Biochemist: The target is a JAB domain-containing protein from Bacteroidia.

Target sequence: MSMVDYTIEVTIEAVDALNSMRQISGNENGGILLGSEINEKYYRINRASEPCILIDRSSKCGCTRNANKANEIIKREFESSNRTRFYLGEWHTHPEDNPTPSTVDISSIHDVFYKSEIVIDGVFLAIVGRKSIFWGFYEGTQMHNIDVIMI

Starting minibinder sequence: MTKEEAKEKLAEIADAVREIVKDATPEQKEAAWKYVFGGGNPADGAYKPESIKPFKSELKKLRYELVKVLEAMNQ

This is the structural model for those sequences.
């Protein structure tokens, strides 16, 4: 499958929010990405939420708490945008300069795709490193590295 | 777009959803409605991808129209 026909816009506001989360030291942070599917194969990521996702590979309770807090933010953003901002995916931080997703990262997004009620045909992933952001889109079979257009 | 024009467009979209799923099960009708008009919030509980699969292409086009109308109202 090819992403070449896709147009993925990310607002400066969303990028600034992601960069403000940048991990210099300490534990990883994670949250959600919000925006809309403007048209077929055309997405706009408007917002990155505050931290709301536990980055802990071993916790069953963490998964449940992450879902509840993330769902509250999804509702908040949908309502405050007058029903135009939707859950699009997740962000988290890595301590390296130029991150790529680990197998754990991909497995986590796979679980979101298959176990959550998402409204678009995939799940976006933003991994914030010290020098760059990895952008990905998981469409159900693989994680695609994607190019984004900052607007 | 005027408020009155937007209300007419929203009503047309709602009618189109109802027509698309007129012969569907109650569960499918609820899922279709939430897919187009809801925020995709898992806490709502009624939307399931499999439930709308037969209608998804048509419903998706209506959601594109809905977002366009709502964004125009916000300006």
């Amino acid at each position: 499958m090819s992403m070449v026909d896709y147009t993925i816009e990310v607002t400066i506001e969303a990028v600034d929010a992601l960069n403000s989360m940048r991990q210099i030291s300490g534990n990883e942070n994670g949250g959600i990405l919000l925006g809309s599917e403007i048209n077929e194969k055309y997405y706009r990521i408007n917002r990155a939420s505050e931290p709301c996702i536990l980055i802990d590979r071993s916790s069953k309770c963490g998964c449940t708490r992450n879902a509840n807090k993330a769902n509250e933010i999804i509702k908040r953003e949908f309502e405050s945008s007058n029903r135009t901002r939707f859950y699009l995916g997740e962000w988290h931080t890595h301590p390296e300069d130029n991150p790529t997703p680990s197998t754990v990262d991909i497995s986590s997004i796979h679980d979101v795709f298959y176990k959550s009620e998402i409204v678009i045909d995939g799940v976006f992933l933003a991994i914030v490193g010290r020098k760059s952001i990895f952008w990905g889109f998981y469409e159900g079979t693989q994680m695609h590295n994607i190019d984004v257009i900052m607007i | 777009m005027t408020k009155e024009e937007a209300k007419e467009k929203l009503a047309e979209i709602a009618d189109a959803v109802r027509e698309i799923v007129k012969d569907a099960t109650p569960e499918q009708k609820e899922a279709a409605w939430k897919y187009v008009f809801g925020g995709g919030n898992p806490a709502d509980g009624a939307y399931k991808p499999e439930s709308i699969k037969p209608f998804k292409s048509e419903l998706k086009k209506l959601r594109y129209e809905l977002v366009k109308v709502l964004e125009a109202m916000n300006q």

Structural biologist: All the structures and binding changes here are computational predictions, with no measurement to confirm them.

Biochemist: What happens when the binder takes Gly38Trp, Tyr47Phe and Tyr64Phe together?

Structural biologist: That is predicted to impair binding severely, and no reliable complex emerges. In the starting binder, loop residue Tyr47 hydrogen-bonds to the backbone of target Ile118, and Tyr64, in helix 3, to target Glu37 and Glu40. Phenylalanine lacks their hydroxyl, while tryptophan adds bulk near target Phe78. Any of these could be responsible.

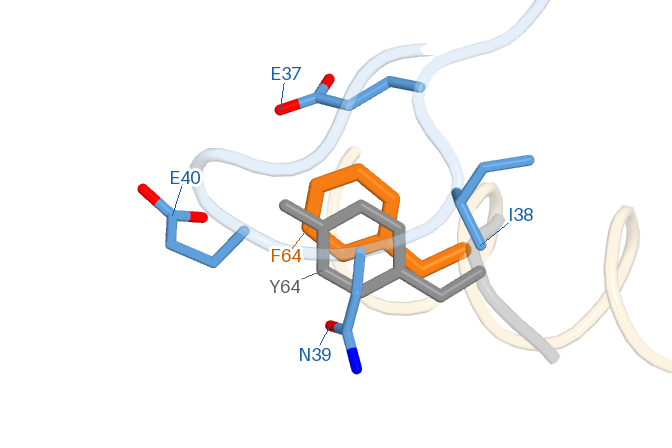
Tyr64Phe beside target Glu37, Asn39 and Glu40, with the old side chain gray, the new one orange and target residues blue. Throughout, dashed lines are the polar contacts of just the one model drawn; some don't hold up in repeat predictions, and the text doesn't count them.

Biochemist: And Pro42Gln alone?

Structural biologist: It ranks worse than the start. The loop proline only grazes the target. Glutamine rests against target Asn71 and gains a backbone hydrogen bond with target Ser116, but binder Asn41 loses its bond to that asparagine's backbone. The rearrangement may cost more than it brings.

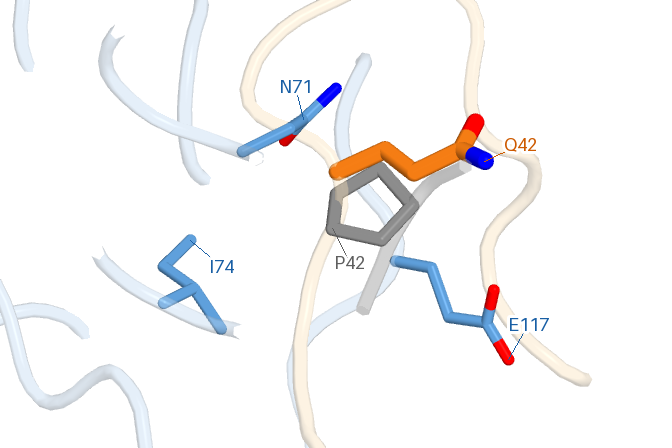
Pro42Gln with target Asn71, Ile74 and Glu117.

Biochemist: What about Gly40Met, Pro42Leu and Tyr47Ile?

Structural biologist: They are predicted to diminish binding. Met40 reaches target Tyr87 and Glu117 through Val119, Leu42 meets target Ile74 and Tyr87, and Ile47 lies against target Glu117. However, the hydrogen bonds from binder Tyr47 and Asn41 disappear, which may outweigh the added packing.

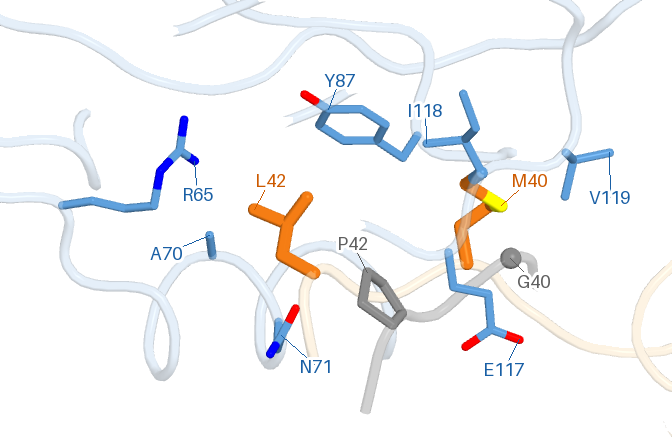
Pro42Leu and Gly40Met near target Asn71, Tyr87 and Val119, with the old binder laid onto the new pose.

Biochemist: How do Tyr47Lys, Tyr64Met and Leu70Ala fare?

Structural biologist: Far worse, with no dependable predicted pose. Both tyrosines give up their hydroxyls, and alanine is probably too short to replace binder Leu70 against target Arg83 and Thr84. Their separate effects are unknown.

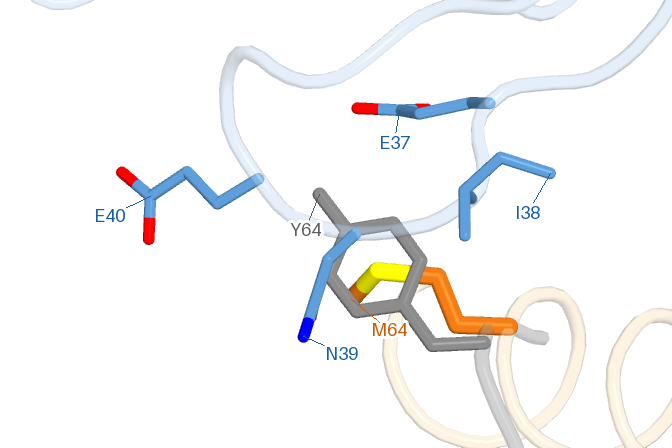
Tyr64Met with target Glu37, Asn39 and Glu40.

Biochemist: Suppose we combine Pro42Ala, Gly45Ile and Leu70Gln.

Structural biologist: The combination is predicted to be strongly deleterious, and the binder's placement becomes uncertain. Its Pro42 and Gly45 make little contact to begin with, so replacing them may disturb the loop's shape. Glutamine also puts a polar group where Leu70 supplied nonpolar packing.

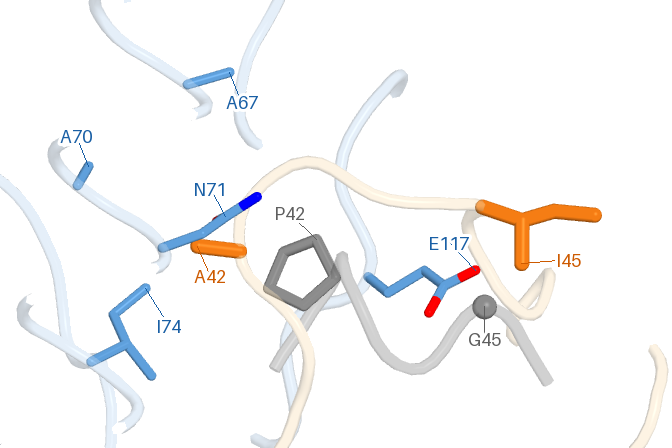
Pro42Ala and Gly45Ile near target Asn71, Ile74 and Glu117, with the variant laid onto the earlier design's pose.

Biochemist: What does Tyr64Ile do by itself?

Structural biologist: It is predicted to improve binding, making this the best design so far. Isoleucine gives up the tyrosine's hydrogen bonds but still sits against target Glu37 and Asn39. Binder Arg63 loses its bond to the backbone of target Val119 and settles against target Phe86. So the hydroxyl is dispensable, and a compact hydrophobic side chain may seat the helix better.

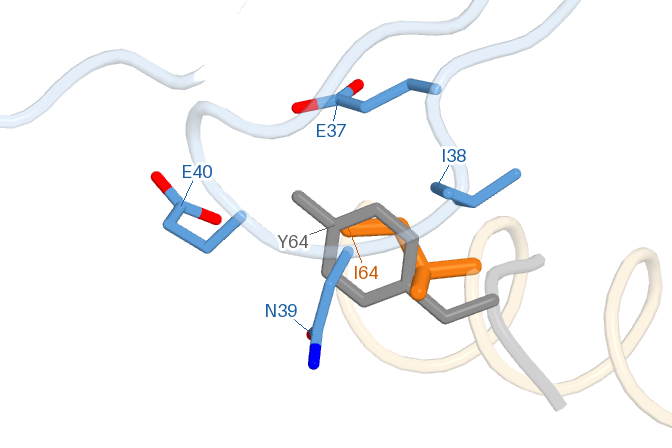
Tyr64Ile with target Glu37, Asn39 and Glu40.

Biochemist: Building on that, what about Gly45Leu, Ala46Gly and Ile64Met?

Structural biologist: This variant ranks much worse and yields no trustworthy pose. Binder positions 45 and 46 had only brushed target Lys115. Leucine might crowd the loop, or flexible methionine might fit target Glu37 and Asn39 less well than isoleucine.

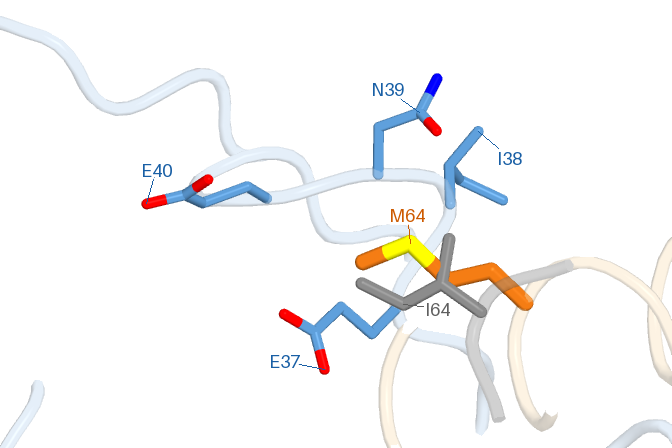
Ile64Met with target Glu37 and Asn39.

Biochemist: And Asn41Gln with Tyr47Arg and Ile64Pro?

Structural biologist: Predicted binding is greatly diminished, again without a credible complex. In the best design so far, Asn41 pairs its backbone with target Glu117, while Tyr47 merely skims that stretch. A proline within helix 3 is a plausible culprit, though it isn't isolated here.

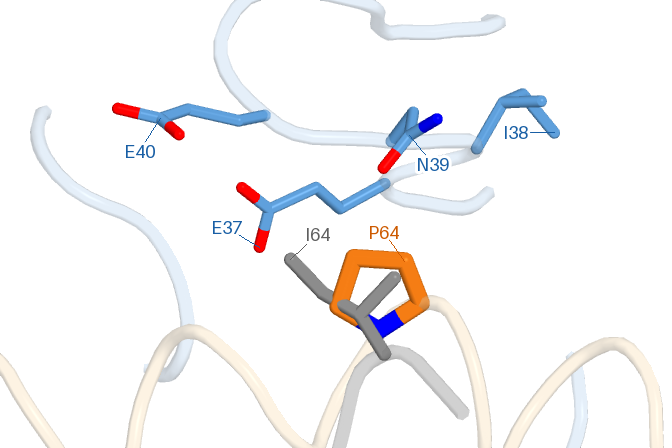
Ile64Pro with target Glu37 and Asn39.

Biochemist: How about Gly45Asp, Val67Ala and Leu70Val?

Structural biologist: They are predicted to impair binding heavily, leaving the pose unresolved. Binder Val67 had covered target Phe86, and Leu70 target Arg83 and Thr84. Shortening both probably weakens the helix's packing, and aspartate may also restrict the loop.

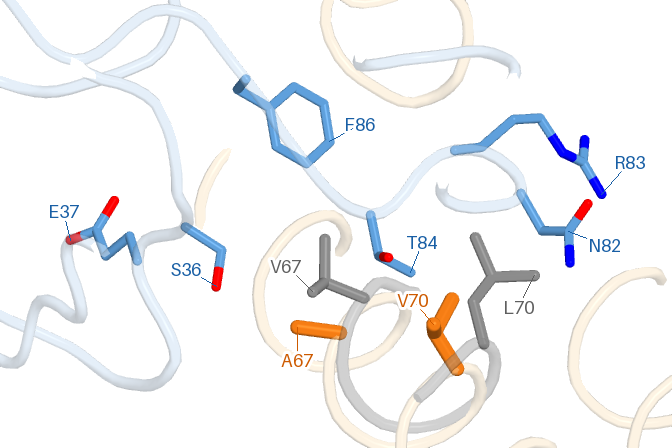
Leu70Val and Val67Ala near target Arg83, Thr84 and Phe86, with the variant laid onto the earlier design's pose.

Biochemist: What comes of Ala43Leu, Asp44Trp and Lys56Phe?

Structural biologist: They rank worse than the best design so far. Leu43 reaches target Ile74 and Tyr87, and Trp44 spreads over target Arg65, Ala67, Asp111 and Lys115. Phe56 finds no lasting partner, whereas the lysine lay near target Asp121. Losing either charge might matter, but the contacts don't explain the decline.

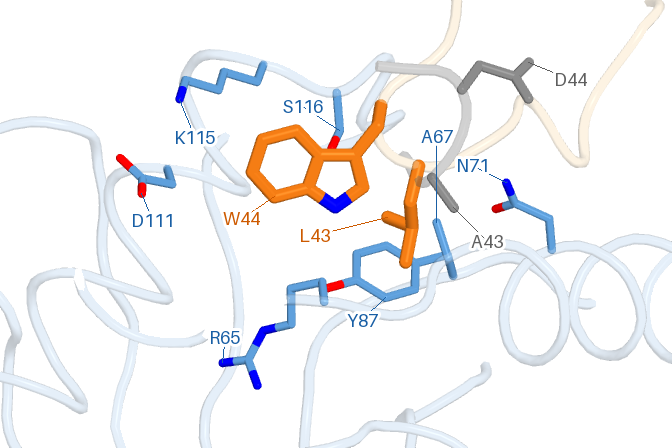
Ala43Leu and Asp44Trp with target Arg65, Asn71, Tyr87 and Lys115.

Biochemist: And Ala43Leu with Pro42Asn and Ala46Gly?

Structural biologist: This set is predicted to boost binding, and all three are carried forward. Leu43 keeps alanine's contacts with target Ala67 and Asn71 and extends to target Ile74 and Tyr87, which suit a hydrophobic side chain. Asn42 forms a backbone-to-backbone hydrogen bond with target Glu117, as Gly46 does with target Lys115. Binder Asp44 gains a salt bridge to target Arg65. The whole loop seems to fit better, so no single mutation earns the credit.

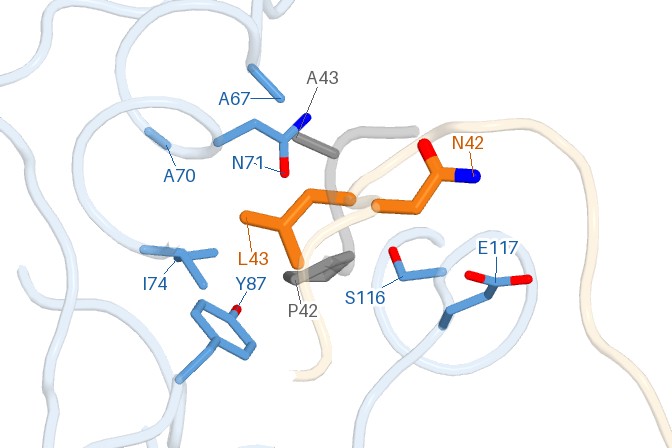
Ala43Leu and Pro42Asn with target Asn71, Ile74, Tyr87 and Glu117.

Biochemist: What does Gly39Pro do to that loop?

Structural biologist: It is predicted to be deleterious. Proline leans on target Phe78, which glycine scarcely reached, but binder Lys34 loses its salt bridge to target Glu117. The rigid ring may shift the neighboring backbone.

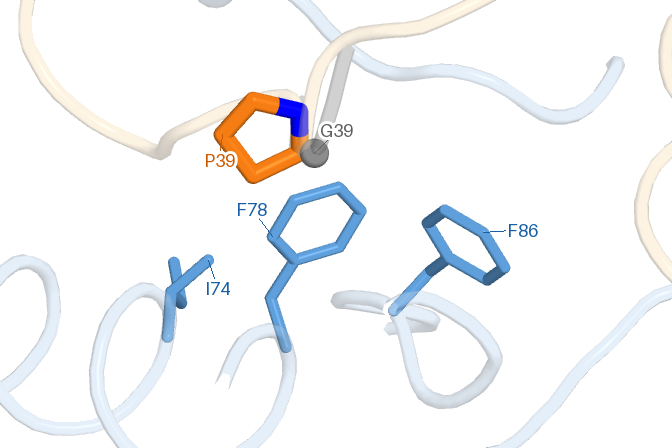
Gly39Pro with target Ile74, Phe78 and Phe86.

Biochemist: And Ile64Pro on its own?

Structural biologist: It ranks far worse. Proline still touches target Glu37 and Asn39, but binder Lys56 and Lys60 lose their salt bridges to target Asp121 and Glu37, respectively, and binder Tyr35 leaves target Val119. Lacking a backbone NH, proline probably distorts helix 3, so the damage appears elsewhere.

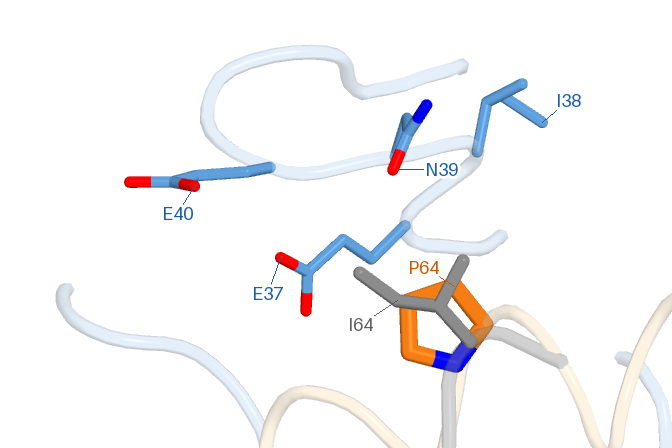
Ile64Pro beside target Glu37, Ile38 and Asn39.

Biochemist: How do Phe37Glu, Asn42Glu and Leu43Ile compare?

Structural biologist: Together they are predicted to diminish binding. Binder position 37 stays marginal, near target Phe78. Glu42 keeps the backbone bond to target Glu117 but stops packing there, and Ile43 no longer packs against target Asn71. The salt bridges from binder Lys34 and Asp44 also go. Extra negative charge near target Glu117 may contribute.

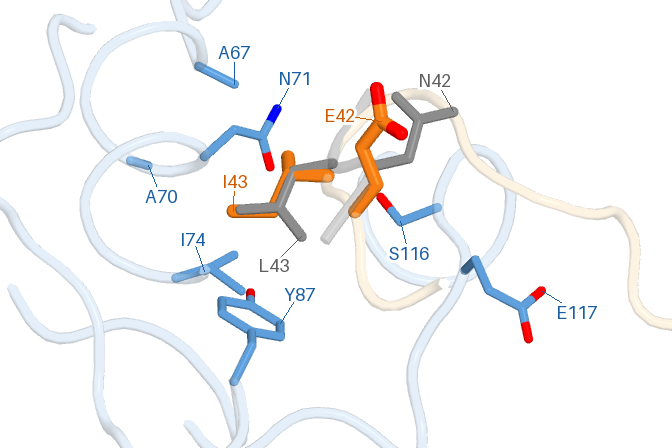
Leu43Ile and Asn42Glu with target Asn71, Ile74, Tyr87 and Glu117.

Biochemist: What about Tyr35Phe, Tyr47Asn and Pro49Phe?

Structural biologist: They are predicted to be beneficial and become part of the best design so far. Phe35, in helix 2, stays on target Val119, while position 47 shifts from target Glu117 to Ser116. Phe49, early in helix 3, covers target Glu117, Ile118 and Val119, where proline hardly made contact. That nonpolar coverage is a plausible source of the gain, despite binder Lys56 losing its salt bridge, but it isn't tested alone.

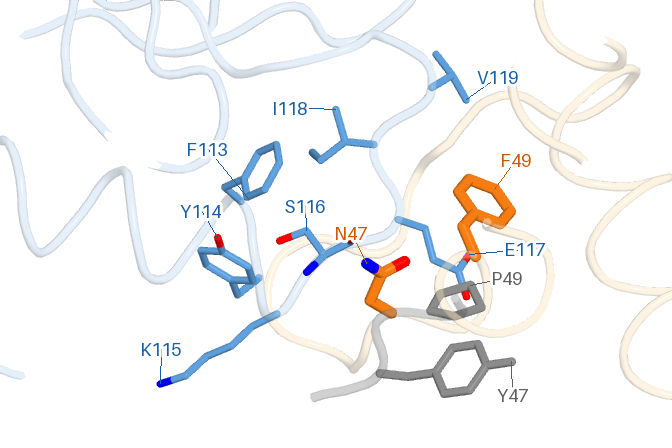
Tyr47Asn and Pro49Phe with target Ser116, Glu117, Ile118 and Val119.

Biochemist: Does Gly45Ala change anything?

Structural biologist: It is predicted to be about neutral, so glycine stays. Alanine preserves the backbone bond with target Lys115, although binder Asn42 loses its own with target Glu117. A methyl group apparently fits here without adding much.

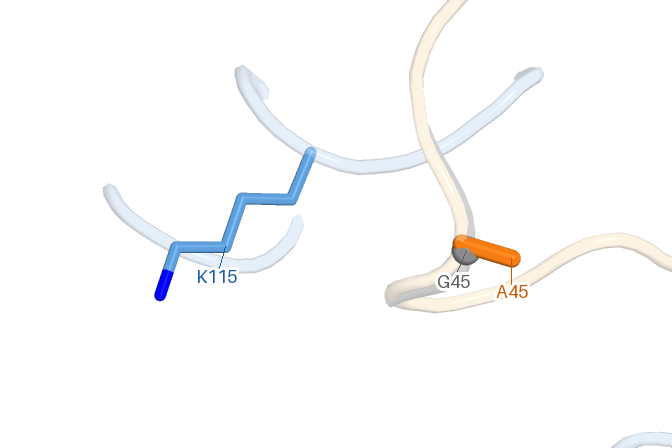
Gly45Ala with target Lys115.

Biochemist: And Lys34Glu, Phe37Tyr and Leu43Asn?

Structural biologist: That variant ranks worse. Reversing the charge at binder position 34 removes the salt bridge to target Glu117, and Tyr37 lacks phenylalanine's backbone bond with target Arg83. Asn43 hydrogen-bonds to target Asn71 but abandons leucine's packing on target Ala67, Ile74 and Tyr87. Each loss could contribute.

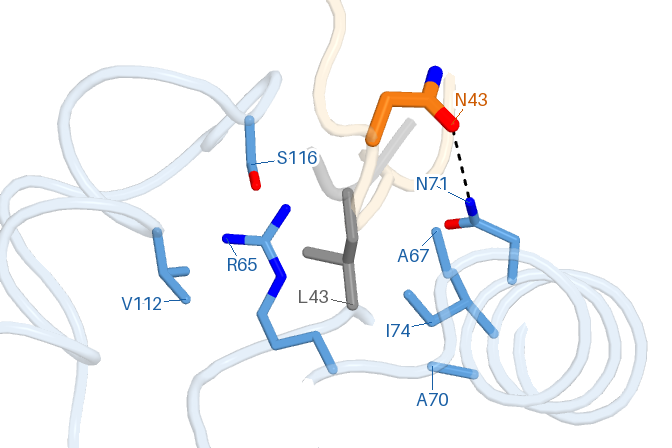
Leu43Asn with target Ala67, Asn71, Ile74 and Ser116.

Biochemist: What is the effect of Lys34Tyr, Phe49Trp and Ile64Asn?

Structural biologist: They are predicted to impair binding. Tyr34 cannot form the salt bridge to target Glu117. Trp49 hydrogen-bonds to the backbone of target Ile118 but no longer packs on it or on target Val119. Asn64 bonds to target Glu37 while losing its packing on target Asn39. The new hydrogen bonds seem not to repay those losses.

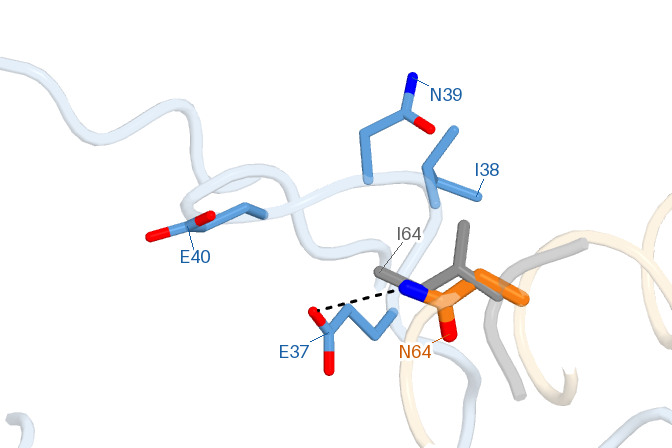
Ile64Asn with target Glu37 and Asn39.

Biochemist: And Phe35Tyr?

Structural biologist: It ranks about the same, so phenylalanine is kept. Either ring rests on target Val119, though binder Phe37 loses its backbone bond with target Arg83. This suggests that the earlier gain owed more to the mutations at positions 47 and 49.

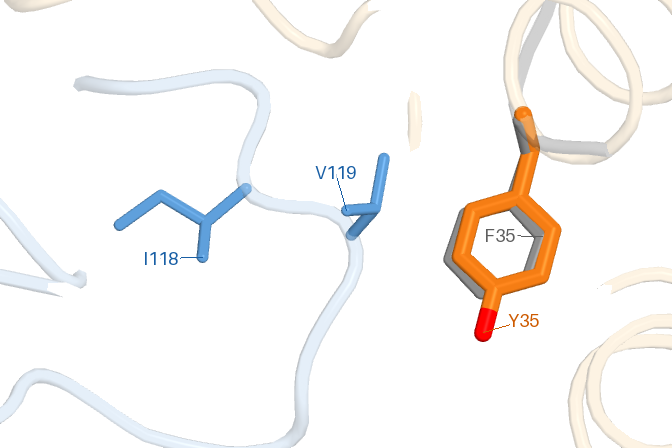
Phe35Tyr with target Ile118 and Val119.

Biochemist: Which design comes out best overall?

Structural biologist: The one carrying Tyr35Phe, Pro42Asn, Ala43Leu, Ala46Gly, Tyr47Asn, Pro49Phe and Tyr64Ile. It is predicted to bind far better than the start, with a confidently modelled interface.

Final sequence: MTKEEAKEKLAEIADAVREIVKDATPEQKEAAWKFVFGGGNNLDGGNKFESIKPFKSELKKLRIELVKVLEAMNQ

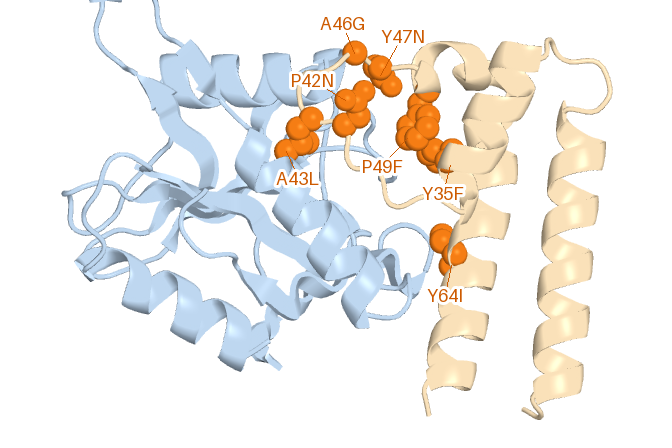
The whole final complex, with the target pale blue, the binder pale orange and side chains that differ from the start as orange spheres.

Biochemist: So what does this target want from a binder?

Structural biologist: The predictions favor hydrophobic packing from both the loop and the helices. Binder Leu43 covers target Ala67, Ile74 and Tyr87, Phe49 covers target Glu117 through Val119, and either phenylalanine or tyrosine at 35 meets target Val119. Along helix 3, compact Ile64 sits on target Glu37 and Asn39, Arg63 and Val67 on target Phe86, and Leu70 on target Arg83 and Thr84.

They also favor a loop whose backbone pairs with target Lys115 and Glu117, using Asn42, glycine or alanine at 45, and Gly46. Complementary charges surround it: binder Lys34 with target Glu117, Asp44 with target Arg65, and Lys60 with target Glu37 and Asp121.

The clearest things to avoid are proline at binder position 64 or 39 and, with Tyr64 still present, glutamine at 42. Less certainly, since these mutations came in groups, the predictions disfavor shrinking Val67 or Leu70, replacing Lys34, adding bulk at 45, and trading the hydrophobic side chains at 43 or 64 for polar ones.